Client: The site is a stretch of strands and loops where hydrophobic side chains lie among polar and charged ones. How does a binder cover the greasy parts while satisfying their neighbours? The target is a nematode's probable U2 small nuclear ribonucleoprotein A'.

Target sequence: MVRLTSELIDDSKQYINAVNDRELNLRGCKIPAIENLGGTRNQFDTIDFTDNDIRKLDNLPTLSRLRSLLFHNNRIQQIQPTIGNALPGLTMLILTNNNICELGDLEPLASLPKLEYLSLIGNPVVHKPQYRLFVIFKMPQVRVLDFKRVRLAVRMFFYSLHRLVFSTHSIQGG

Starting minibinder, 73 residues: MDFSDEEIKKFAEKFGINPEEFKEIVEKLKKSDEGKRIFKFFYLFMQHYDRSDKDSKKNVRKFLDFLYDYIKD

Consultant: This binder approaches mainly with helices 3 and 4. All structures and binding changes here are computed from modelled interfaces, not measured. Each step mutates the reference, meaning the best design so far.

Client: What does F to V at position 41 do?

Consultant: It gives a predicted loss. In helix 3, F41 rests against the target's M92, I94, Y117 and F147. Valine is hydrophobic too, but probably too short to span that patch, and the variant has no reliable placement.

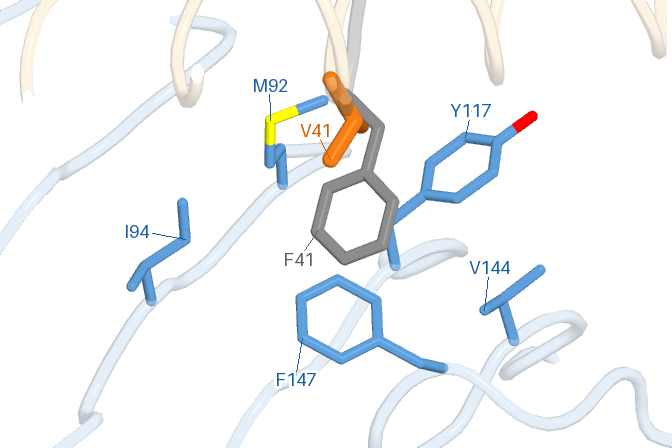
F to V at position 41, overlaid on the reference pose near target M92, I94, Y117 and F147, with the old side chain gray, the new orange and target residues blue. Each close-up shows one of several predicted models, with close polar atoms joined by dashes; the text follows the consensus of the predictions, so the two can differ.

Client: And R to I at 37, K to N at 40, F to Y at 45 and Q to E at 47?

Consultant: A large predicted loss, with no trustworthy pose. These helix 3 mutations remove the charges that pair with target E116 and D21, and put an acid where Q47 hydrogen-bonds to target E23. Charge mismatch is plausible, but no single mutation can be blamed.

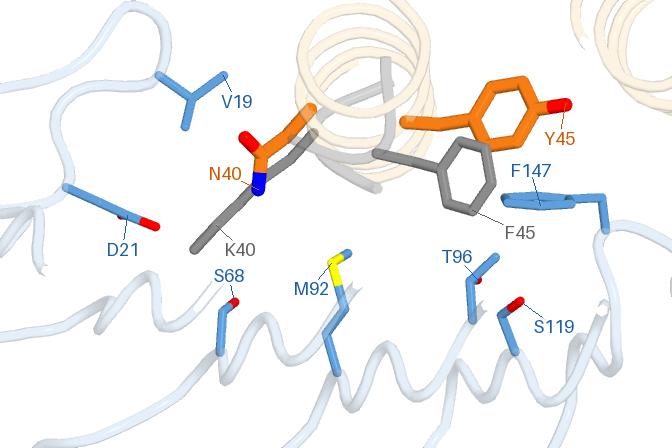
F to Y at 45 and K to N at 40, near target V19, D21, T96 and F147.

Client: What about F to M at 41, K to R at 62, D to S at 69 and Y to L at 70?

Consultant: The predicted loss is again large, and the docking is uncertain. The binder gives up the ring at 41, the acid paired with target R151 and the ring lying against target R149. Any of these could matter.

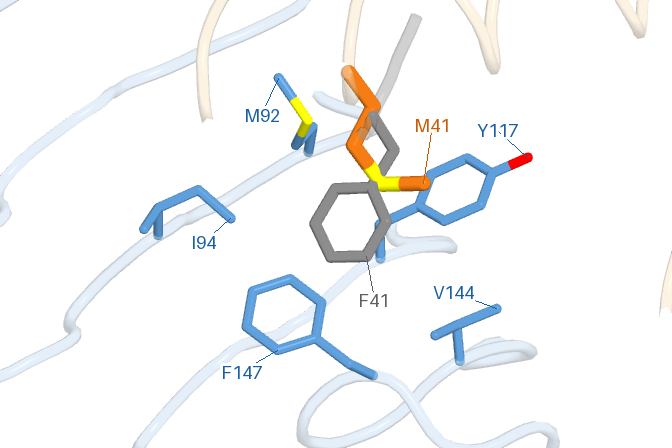
F to M at position 41, among target M92, I94, Y117 and F147.

Client: F to D at position 66?

Consultant: That brings a predicted loss. From helix 4, F66 covers target V144, F147 and R149. No dependable pose emerges, but burying a carboxylate against valine and phenylalanine is likely costly.

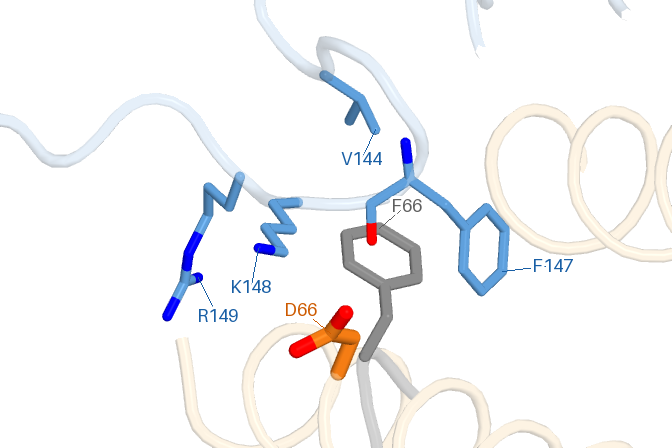
F to D at position 66, beside target V144, F147 and R149.

Client: How about D to E at 2, F to I at 41, F to Y at 45 and D to E at 69?

Consultant: Together they produce a predicted loss and an unsettled pose. Both acids keep their charge, so I suspect isoleucine fills the space of binder F41 poorly, though this step cannot isolate that.

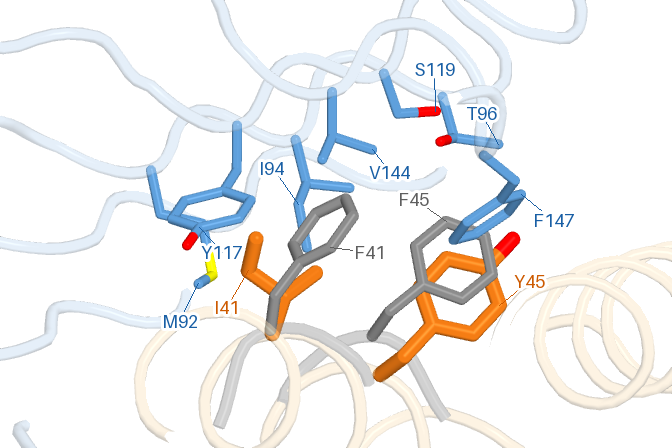
F to I at 41 and F to Y at 45, overlaid on the reference pose near target I94, T96, Y117 and F147.

Client: And F to Y at position 45 alone?

Consultant: A large predicted gain, making this the reference. The ring keeps its contacts with target I94, T96 and F147, and the residue now hydrogen-bonds to T96. It also meets target H72, through packing and a backbone hydrogen bond. Tyrosine seems suited to this border between greasy and polar surface, so the earlier losses that include it probably stem from the accompanying mutations.

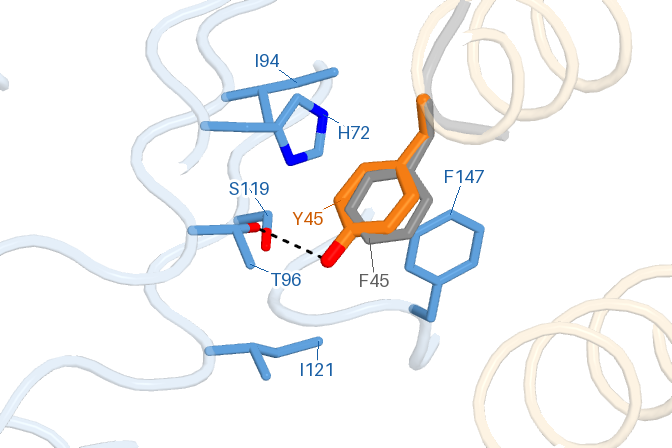
F to Y at position 45, with target H72, I94, T96 and F147.

Client: Y to K at position 43?

Consultant: The prediction is a large loss. Y43, in helix 3, lies over target A18 and V19. A flexible, charged lysine presumably covers these small nonpolar residues less well, and the binder cannot be placed with confidence.

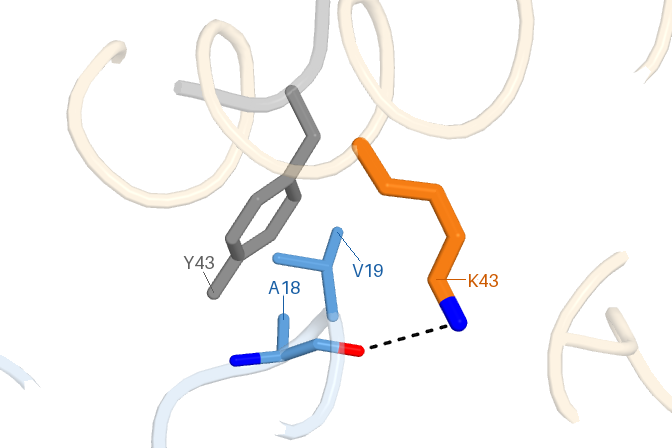
Y to K at position 43, next to target A18 and V19.

Client: What happens with R to Q at position 37?

Consultant: A predicted gain, so Q37 joins Y45 in the reference. The salt bridge to target E116 goes, but glutamine keeps contact with target Y117 and adds M92. Binder F41 also reaches target L118 and V144, although Y45 loses its hydrogen bonds. The shorter, neutral side chain may let helix 3 settle more snugly.

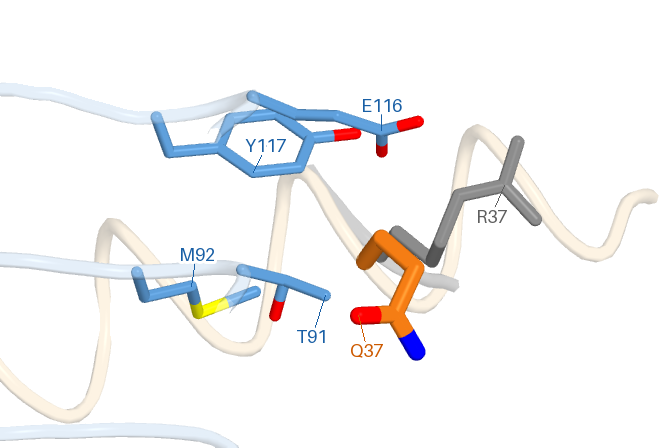
R to Q at position 37, near target M92, E116 and Y117.

Client: F to L at position 66?

Consultant: This comes out as a predicted loss. Leucine still touches target V144 and F147, but binder Q37 and F41 lose their newly added contacts, even as hydrogen bonds to target T96 and E23 return. The smaller side chain may shift how the binder sits.

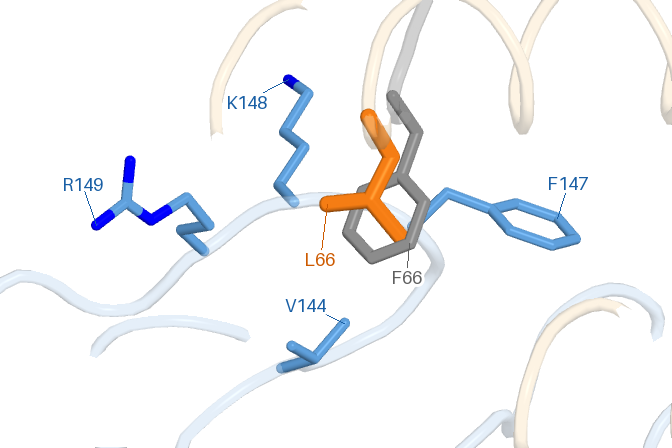
F to L at position 66, beside target V144, F147 and R149.

Client: K to L at position 23?

Consultant: A large loss is predicted. Neither residue at this helix 2 position makes lasting contact with the target. Elsewhere, binder F41 slips from target L118 and V144, and binder H48 from target R27, but the contacts do not explain so large an effect.

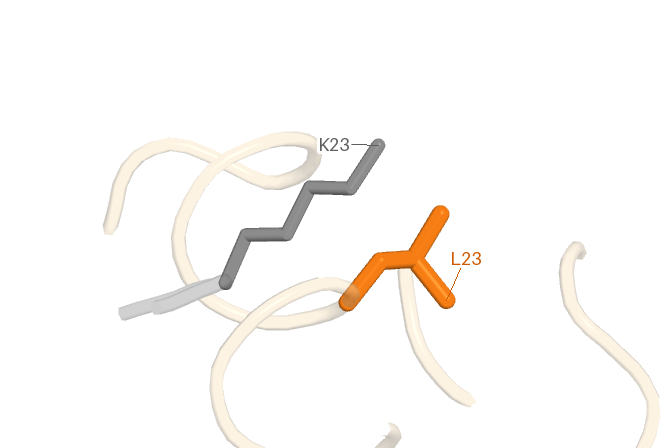
K to L at position 23, with no target residue near enough to draw.

Client: E to W at position 34?

Consultant: It leads to a large predicted loss. E34, in helix 3, forms a salt bridge with target R143. Tryptophan removes the charge and adds bulk, and either might explain why no convincing pose remains.

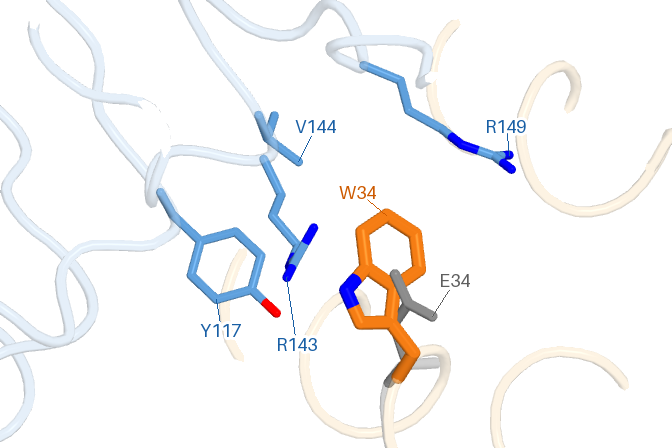
E to W at position 34, near target Y117, R143 and V144.

Client: K to G at position 40?

Consultant: Another large predicted loss. K40 does two jobs, laying its carbon chain against target V19 and M92 while its charge pairs with D21. Glycine hardly reaches that surface and may also loosen helix 3.

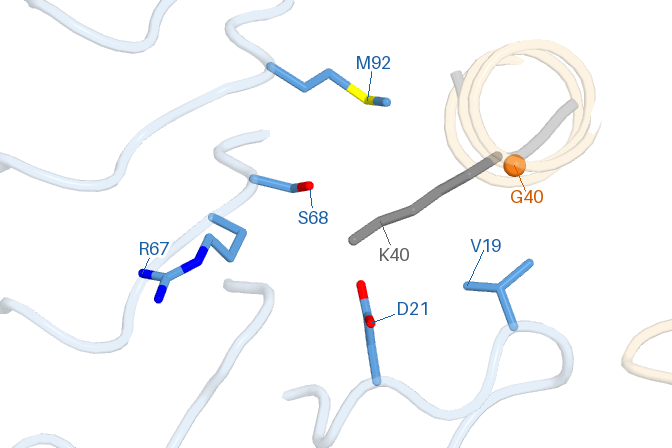
K to G at position 40, with target V19, D21 and M92.

Client: What of I to K at 38, F to L at 41, Y to W at 45 and F to H at 63?

Consultant: The set yields a large predicted loss, without a credible pose. Charged or polar groups replace the hydrophobic ones facing target Y117 and F147, while binder position 41 shrinks and 45 grows. Packing probably suffers, but the effects cannot be separated.

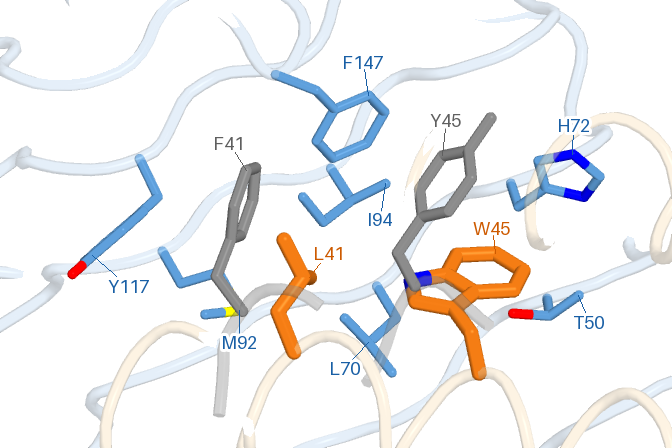
F to L at 41 and Y to W at 45, among target H72, I94, Y117 and F147.

Client: F to L at position 3?

Consultant: The result is a large predicted loss. From a binder loop, F3 leans on target A18, which leucine only grazes, and binder F41 again loses target L118 and V144. Reach seems to matter at position 3.

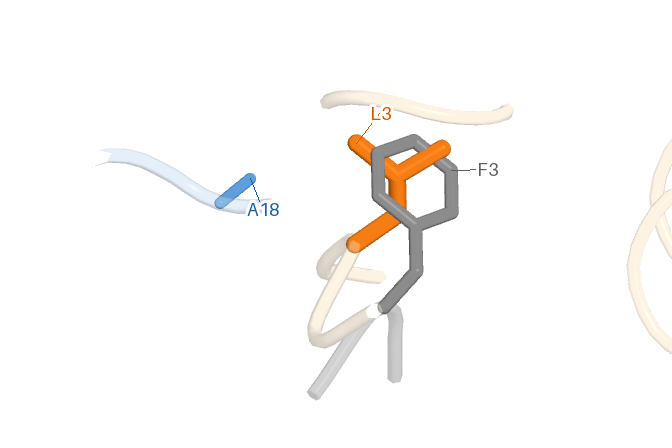
F to L at position 3, beside target A18.

Client: E to L at position 7?

Consultant: A predicted loss. Either side chain in helix 1 merely brushes target A18. Binder H48 loses a hydrogen bond to target D48 and binder F41 packs less widely, but no local contact explains why.

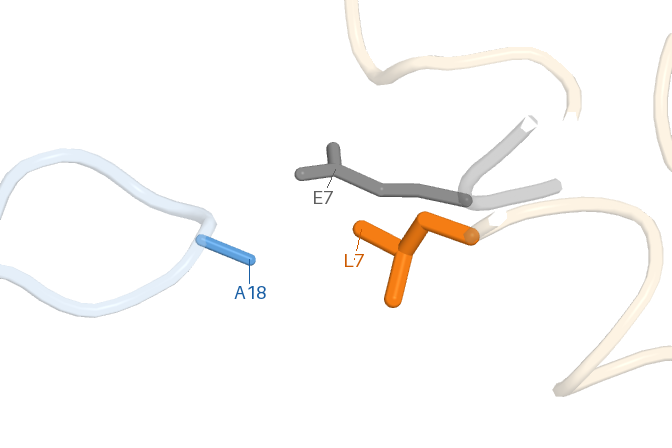
E to L at position 7, beside target A18.

Client: And F to M at 3, F to W at 41, N to Y at 59 and F to L at 66?

Consultant: The combination gives a predicted gain and becomes the reference. M3 keeps contact with target A18. W41 holds target M92, I94, Y117 and L118, adding L93 and S119 while leaving V144 and F147. In helix 4, Y59 reaches target F147, where asparagine has no steady partner, and L66 lies against target V144 and R149. Binder Y45 regains its hydrogen bonds. The new rings may share the surface better, but no mutation earns the credit individually, and L66 alone is a predicted loss.

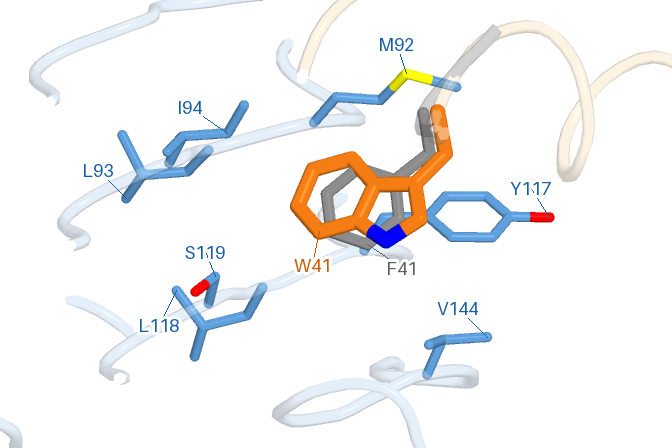
F to W at position 41, among target M92, L93, I94, Y117, L118 and S119.

Client: Which design is best overall?

Consultant: That one, a large predicted gain over the start, with a confidently modelled interface. It carries M3, Q37, W41, Y45, Y59 and L66.

Final sequence: MDMSDEEIKKFAEKFGINPEEFKEIVEKLKKSDEGKQIFKWFYLYMQHYDRSDKDSKKYVRKFLDLLYDYIKD

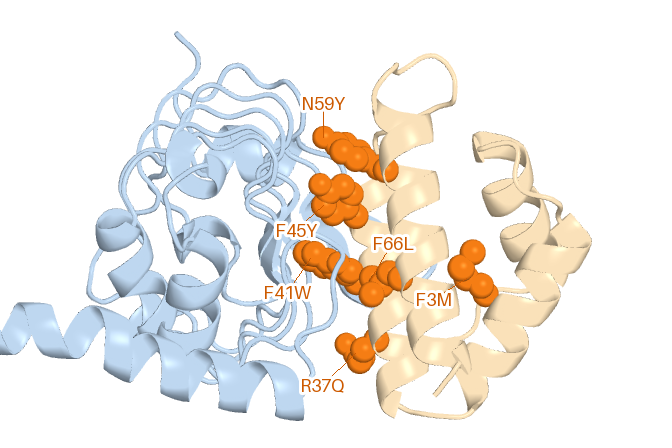
The final complex, with the target pale blue, the binder pale orange and side chains that differ from the start as orange spheres.

Client: So what does this target want from a binder?

Consultant: The predictions favor an aromatic centre on helix 3: a large ring at 41 over target M92, I94 and Y117, and tyrosine at 45 beside target T96 and H72. Around it they favor glutamine over arginine at 37, tyrosine at 43, and a nonpolar residue at 3 that reaches target A18. Binder positions 59, 63 and 66 supply hydrophobic cover for target F147 and V144. Complementary charges line the edges, with binder K40 facing target D21, and binder D69 and D73 facing target R149 and R151.

The predictions discourage smaller, nonaromatic residues at 41, charge at 43 or 66, glycine at 40 and tryptophan at 34. They also disfavor replacing the binder's charged E7 or K23 with leucine, even though both lie outside the main interface.